Reshaping a nanobody against a Clostridium perfringens Mrr domain protein

The starting design was a nanobody modelled with its CDR3 loop lying along an exposed strand of the target, a type IV restriction endonuclease Mrr domain-containing protein from Clostridium perfringens. All structures and outcomes here were computed, and none was measured. Residues are numbered sequentially along each chain, not by an antibody scheme.

Target: MDDLDDRDFEIFCAEVFKKQGFKVFLTQETGDYGRDLIINDNIYVECKKFDENNSVGRPILQKLLGAMDMFNIEKGIVITTGKYSNTAKEAAKMSGKLILWDSKDLFKFLMADKKKAQKMIYR

Starting nanobody: QVQLQESGGGLVQAGSSLRLACAATGSSGDVFQMGWYRQAPGKQRGMVAIIKSGGTTKYADSVKGRFTISRDNAKNTVYLQMNSLKPEDTATYYCHAIERIYSPTINTIYRYWGQGTQVTVSS

Predicted structure:
């Protein structure tokens, strides 16, 4: 996986949230706690650019949940161009804190008006 | 880059008080949040208390009513007043800071840790 492509995807996601009226901070790239964006000061976002055949697994979600717990964050969003494994979906459901998006969800969010975009985050 | 300088740790008897201080220098942006985390041997590092530049605070349940966090925004210095210390408070205490850098294109967050200061509470 190309690190430059991953950063470009993170920036794209940041710009989508900014377009929808959210306050967005891009995190510093380093090996610390595995999150890419912070929106509205209280939502962590992890962006994973994968091939269509690749799946986001439980370890990626557990890393994000750990960061959220350490920093007292109650909501997280994962965004992938790939798929989610069944164990990842189970981990997200058990936590009750994660929204899982694929490319279709991201596109729907990009094309939504700002009212709908807010509802997609705060439901 | 932000540098964090901690002071005030030590060895005390249960029931005693200590005051920790941490000064942040070298910021080129907004030091939005400062705080204290602690780590005992064999345990995960956890939040003790945090304070935002606007004055909002949050405390771990185990320290509420005993610890008070305060901040001097002019000096970018955070203080932790620790009263009624218990042996369970024994840990390395780490200063943590979040710096925000604002840009016309995209805003960025940087995180910093101090070197840690030892607090040991004997029975």
């Amino acid at each position: 996986m190309d690190d430059l492509d991953d950063r470009d995807f993170e920036i794209f996601c940041a710009e989508v949230f900014k377009k929808q009226g959210f306050k967005v901070f891009l995190t510093q790239e380093t090996g610390d706690y595995g999150r890419d964006l912070i929106i509205n000061d209280n939502i962590y976002v992890e962006c994973k650019k994968f091939d269509e055949n690749n799946s986001v697994g439980r370890p990626i979600l557990q890393k994000l949940l750990g960061a959220m717990d350490m920093f007292n964050i109650e909501k997280g969003i994962v965004i992938t161009t790939g798929k989610y494994s069944n164990t990842a979906k189970e981990a997200a459901k058990m936590s009750g804190k994660l929204i899982l998006w694929d490319s279709k969800d991201l596109f729907k969010f990009l094309m939504a008006d700002k009212k709908k975009a807010q509802k997609m985050i705060y439901r | 880059q932000v540098q964090l300088q901690e002071s005030g740790g030590g060895l005390v008897q249960a029931g005693s008080s200590l005051r920790l201080a941490c000064a942040a220098t070298g910021s080129s942006g907004d030091v939005f949040q400062m705080g204290w985390y602690r780590q005992a041997p064999g345990k995960q590092r956890g939040m003790v208390a945090i304070i935002k530049s606007g004055g909002t605070t949050k405390y771990a349940d185990s320290v509420k009513g005993r610890f008070t966090i305060s901040r001097d925004n002019a000096k970018n210095t955070v203080y932790l007043q620790m009263n009624s210390l218990k042996p369970e408070d024994t840990a390395t205490y780490y200063c943590h800071a979040i710096e925000r850098i604002y840009s016309p294109t995209i805003n960025t967050i940087y995180r910093y840790w101090g070197q840690g200061t030892q607090v040991t509470v004997s029975s």

The nanobody's N107 and I109 formed backbone hydrogen bonds with the target's L26, and I109 also with Q28. Its R100, Y102, N107 and I109 gathered around target F25, with R100 making a salt bridge to target D41. Nearby, the nanobody's Y37, H96 and W113 covered M70 and F71 on a target helix. Each round tested nanobody substitutions against the baseline, the best design up to that point.

Round 1 introduced K58F and I106L, and predicted binding was essentially unchanged. Phenylalanine at CDR2 position 58 gave up the lysine's contact with target N72, while leucine at CDR3 position 106 traded target L26 for A14 and E15 on a helix. The changes may have been minor or may have cancelled out. Neither was kept.

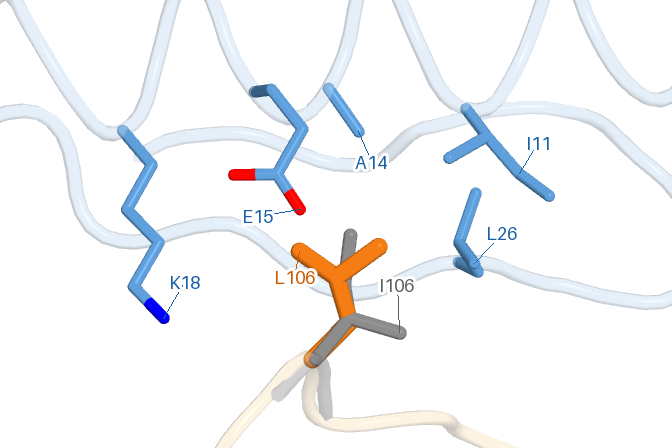
I106L beside target A14, E15 and L26, with the old side chain gray, the new one orange and target residues blue. The close-ups each come from a single predicted structure, whose polar contacts are dashed; the text follows the consensus of the predictions, so the two can differ.

In round 2, F32Y and N107D gave a better predicted binder. Neither aromatic residue at CDR1 position 32 touched the target consistently. Aspartate, close to asparagine in shape, retained the contact with target F25 and the backbone pairing with L26, while nanobody P104 lost its hydrogen bond to target K18. These contacts did not explain the gain. Both substitutions entered the baseline.

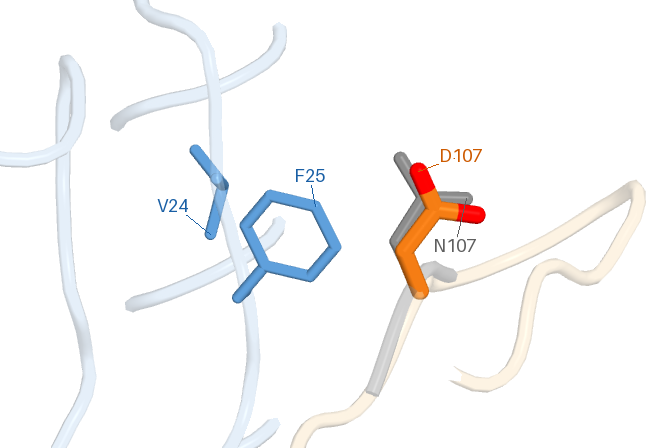
N107D next to target V24 and F25.

Round 3 combined R100E, D107Y and I109A, and the design underperformed badly in silico. It could not be placed reliably on the target, so its contacts were unknown. All three original residues had touched target F25, and glutamate would plausibly be repelled by target D41, the arginine's former partner. The set was discarded.

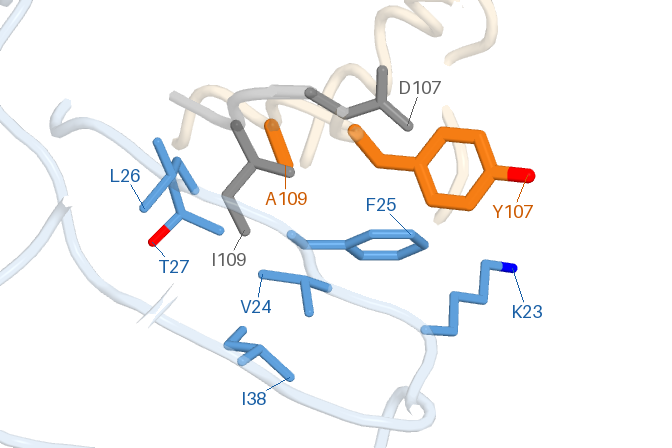
I109A and D107Y near target F25, L26, T27 and I38.

With R100I and D107Y, round 4 was predicted to bind far more weakly. Again no trustworthy binding arrangement emerged, even with nanobody I109 intact. Losing the arginine, adding a bulky ring at 107, or both could have been responsible. The baseline stood.

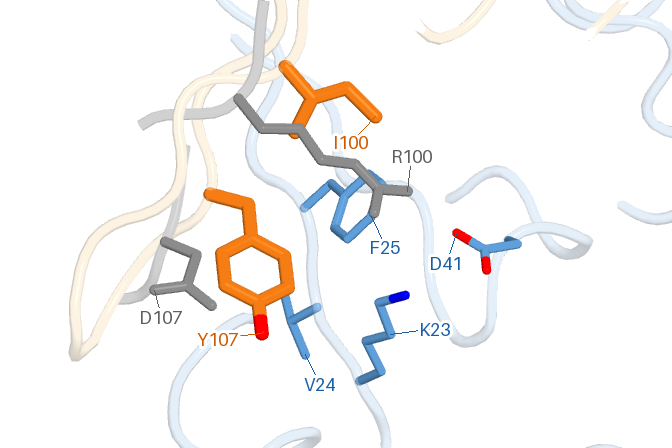
D107Y and R100I near target K23, F25 and D41.

Round 5 tried Y102L and R111A in CDR3, and predicted binding was reduced. Leucine still touched target F25, but alanine could not make the arginine's hydrogen bond to target Y44. The nanobody shifted, bringing A111 against target M70 and F71 while its Y37 and H96 lost their hold on F71. New contacts elsewhere apparently did not compensate, and the pair was dropped.

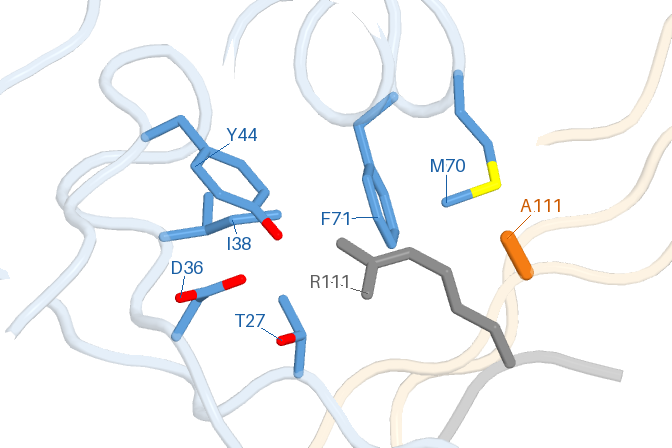
R111A with target Y44, M70 and F71.

I106F and Y110F made the round 6 design a poorer predicted binder. F106 reached target A14, E15 and K18 as well as L26, and F110 rested against target Q28 as tyrosine had. However, nanobody T105 lost its backbone hydrogen bond to K18, so the larger residue at 106 may have crowded the loop tip. Neither was retained.

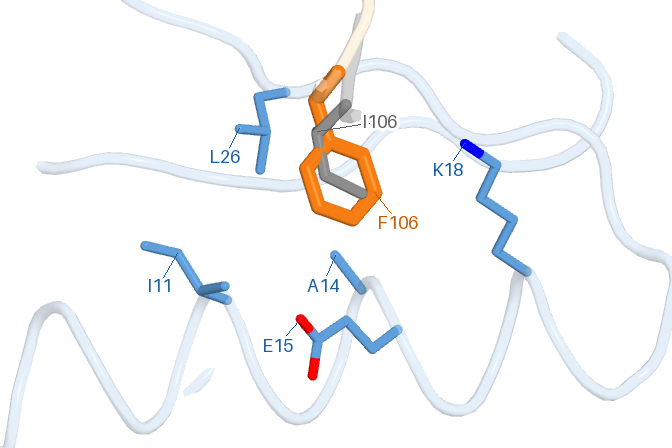
I106F among target A14, E15, K18 and L26.

Round 7 paired D107N with Y110R and performed about as well as the baseline in silico. Asparagine preserved the contacts with target F25 and L26, arginine took over the contact with target Q28, and nanobody T108 gained a hydrogen bond to Q28. Both positions appeared to tolerate a change of charge, at least together. The baseline stayed as it was.

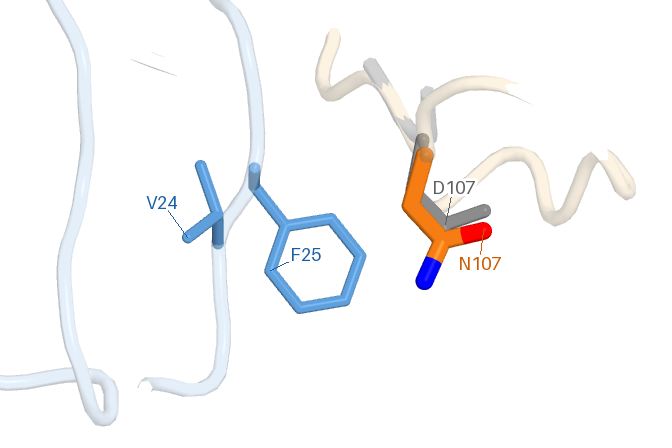
D107N beside target V24 and F25.

The round 8 design, carrying R100L, I109A and Y110A, was expected to be a much weaker binder. Leucine touched target F25 but could not pair with D41. A109 kept its backbone hydrogen bonds yet no longer reached target T27 or I38, while A110 stayed near Q28. Nanobody Y37 and H96 also lost target F71. Backbone pairing was apparently insufficient without the surrounding side chains, and the set was rejected.

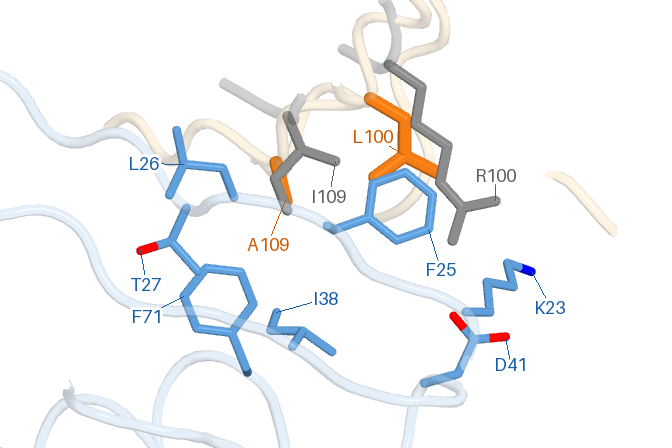
I109A and R100L around target F25, T27, I38 and D41.

Predicted binding fell sharply in round 9, with R100S and Y110E. The model found no dependable placement for the nanobody. Serine would be too short to take over the arginine's contacts with target F25 and D41. Every replacement of R100 so far had accompanied a large loss, which implicated that position, although it was never changed alone. Both substitutions were set aside.

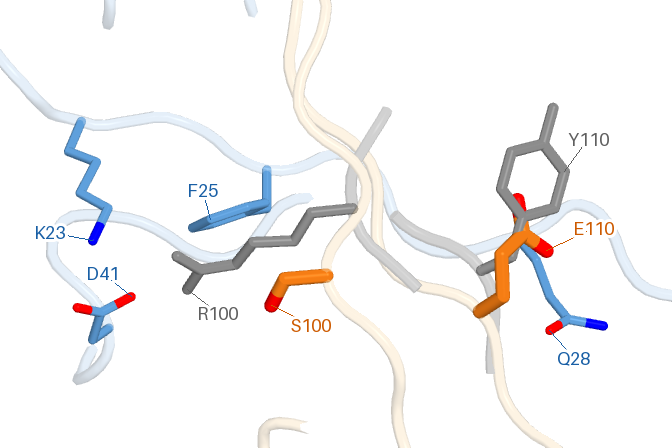
R100S and Y110E near target F25, Q28 and D41.

Round 10 brought I109V and R111D, and the design was predicted to bind more tightly. Valine gave up target I38 but kept F25, T27 and the backbone pairing. Aspartate exchanged the arginine's contacts with target Y44 and F71 for a salt bridge to target R35. Placing an acid near that positive charge was a plausible source of the gain, though valine may have contributed. Both were carried forward.

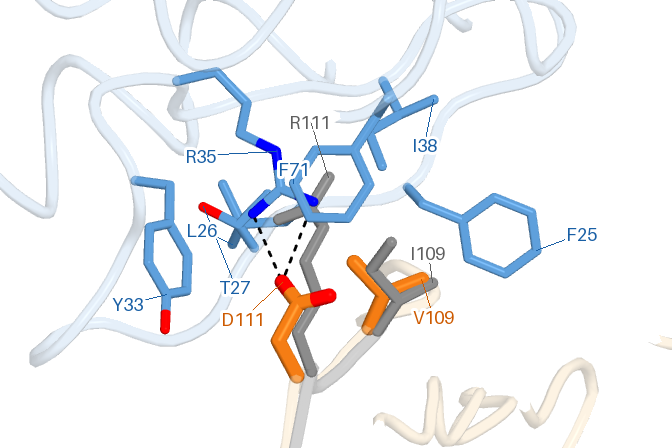
I109V and R111D with target F25, T27, R35 and I38.

In round 11, D30E, K52Q and Y110R outperformed the baseline in silico. Positions 30 in CDR1 and 52 in CDR2 had no persistent contact with the target before or after, and arginine lay against target Q28 much as tyrosine had. The contacts left the improvement unexplained. All three joined the baseline.

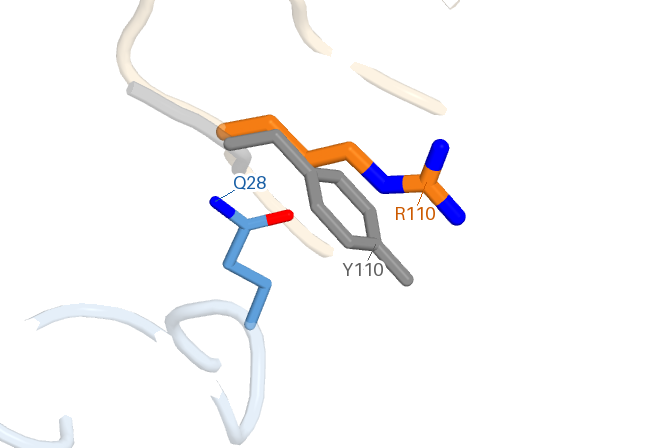
Y110R against target Q28.

Round 12 tested D107Y and D111E, yielding a far poorer predicted binder. Tyrosine retained target F25 and the backbone pairing with L26, and glutamate retained target Y33 and R35. Nanobody I106 lost target A14, a small change for so large a drop. D107Y had also appeared in rounds 3 and 4, suggesting that a large ring suited this position poorly. The pair was discarded.

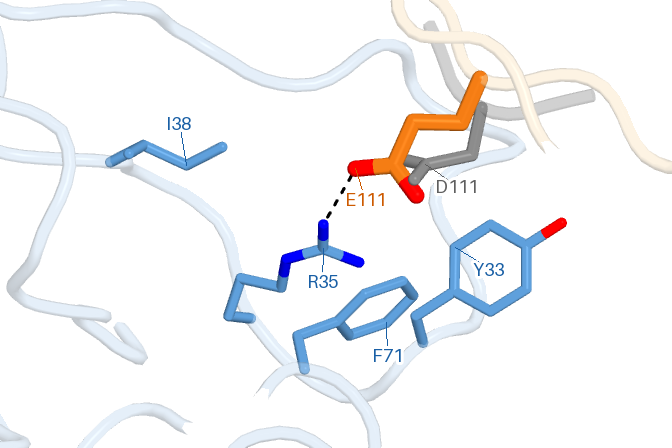
D111E near target Y33 and R35.

H96K and T105S, in round 13, greatly reduced predicted binding. Serine preserved the backbone hydrogen bond to target K18. Lysine still touched target F71, but nanobody W113 no longer did. Replacing the histidine ring with a flexible, charged chain may have disturbed this hydrophobic cluster, although the effect of serine could not be separated. Neither was kept.

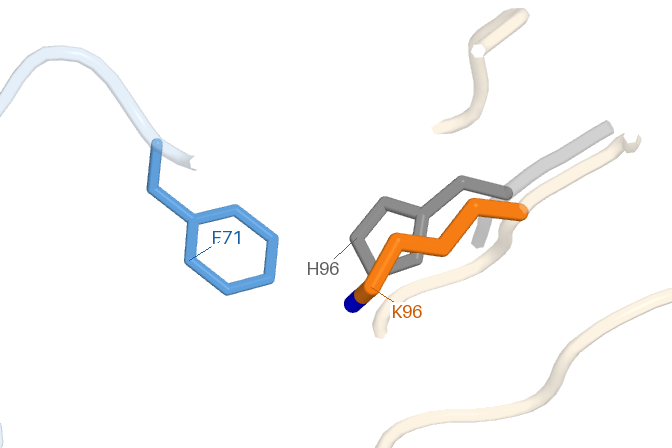
H96K beside target F71.

Round 14 made two conservative substitutions, R110K and D111E, and underperformed in silico. Lysine still met target Q28, and glutamate still bridged to target R35, but nanobody W113 lost both its hydrogen bond and its packing with target Y33. Together with round 12, this hinted that glutamate's extra length fitted less well than aspartate. The baseline was unchanged.

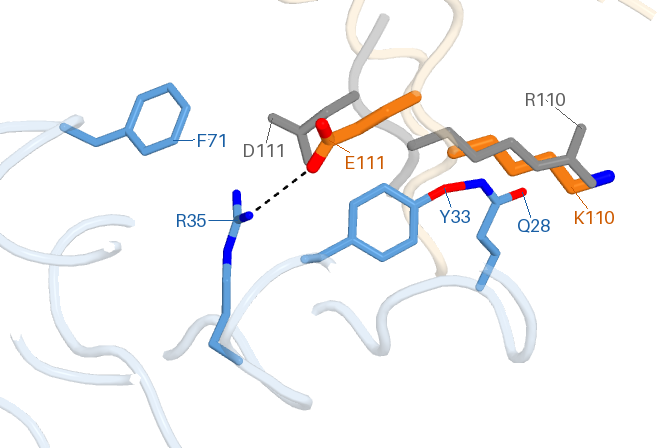
D111E and R110K with target Q28, Y33 and R35.

With Y102I and I106V, the round 15 design was expected to be a much stronger binder. I102 no longer engaged target F25, and V106 left target L26 to sit against A14, E15 and V24. Nanobody Y32 now lay against F25 and hydrogen-bonded to target K23 and D41. R100 lost its salt bridge to D41, but also its unfavorable closeness to the positive K23. Removing the ring at 102 may have made room for Y32, whose hydroxyl could serve both charged residues. Both substitutions were adopted.

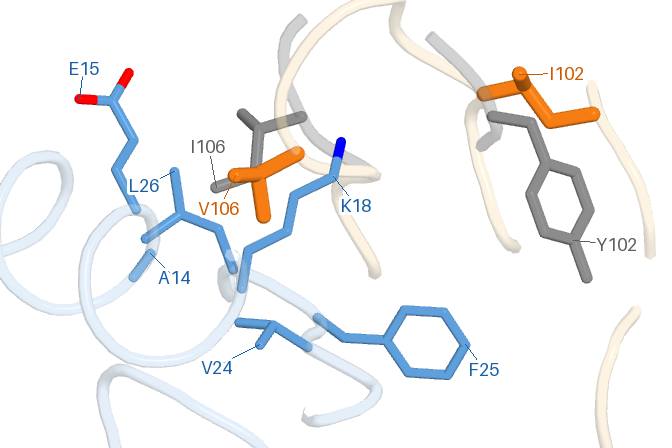
I106V and Y102I near target A14, E15, V24 and F25.

Round 16 introduced V106I and D111L, and the design was predicted to bind much more weakly. Isoleucine returned to target L26, while leucine, unable to form a salt bridge, left target Y33 and R35 for M70 and F71. The nanobody moved, and its Y32 lost target K23, F25 and D41. New hydrogen bonds from nanobody Y37 to the backbone of target D69 and M70 apparently did not offset this. The pair was rejected.

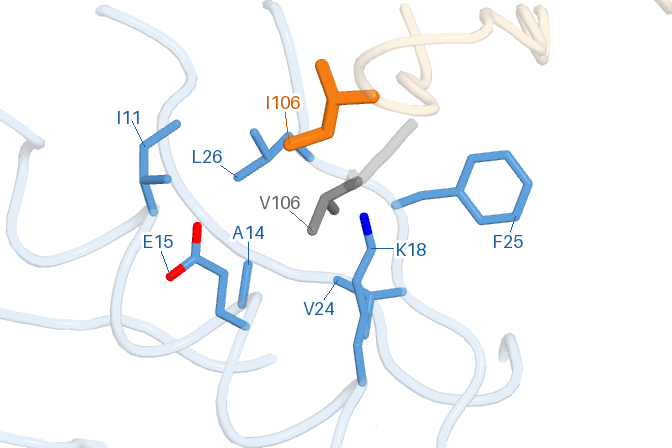
V106I with target A14, E15, V24 and L26.

The best design overall was therefore that of round 15, a far better predicted binder than the start, with a confidently modelled interface. It carried D30E, F32Y, K52Q, Y102I, I106V, N107D, I109V, Y110R and R111D.

Final nanobody: QVQLQESGGGLVQAGSSLRLACAATGSSGEVYQMGWYRQAPGKQRGMVAIIQSGGTTKYADSVKGRFTISRDNAKNTVYLQMNSLKPEDTATYYCHAIERIISPTVDTVRDYWGQGTQVTVSS

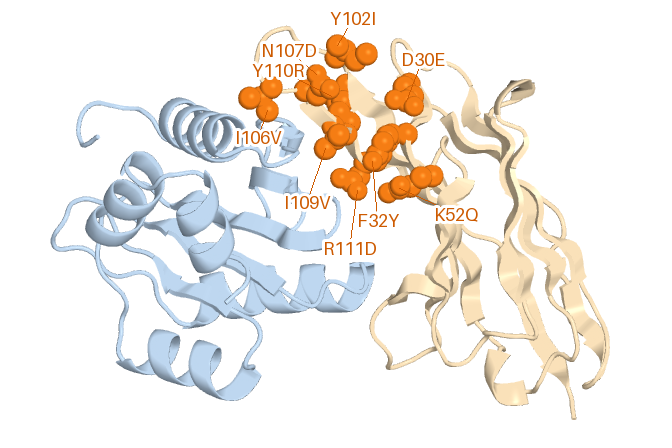
The final complex, with the target pale blue, the nanobody pale orange and side chains that differ from the start as orange spheres.

Since substitutions always came in groups, the preferences at single positions remain inferences. The predictions favor a CDR3 that pairs its backbone with target L26 and Q28, using a compact polar residue at 107 and valine or isoleucine at 109. Around target F25 they favor arginine at nanobody position 100, even without its salt bridge, and tyrosine at 32 reaching target K23 and D41, helped perhaps by isoleucine at 102. Valine at 106 suits the surface formed by target A14, E15 and V24, and aspartate at 111 suits target R35. Arginine serves at 110 beside target Q28, while the rings of nanobody Y37, H96 and W113 cover target M70 and F71.

The predictions argue against replacing R100, placing large rings at 106 or 107, trimming 109 to alanine, putting lysine at 96, or giving 111 a longer acid or a nonpolar side chain. They also caution that extra contacts at one residue can come at the expense of the fit across the rest of the interface.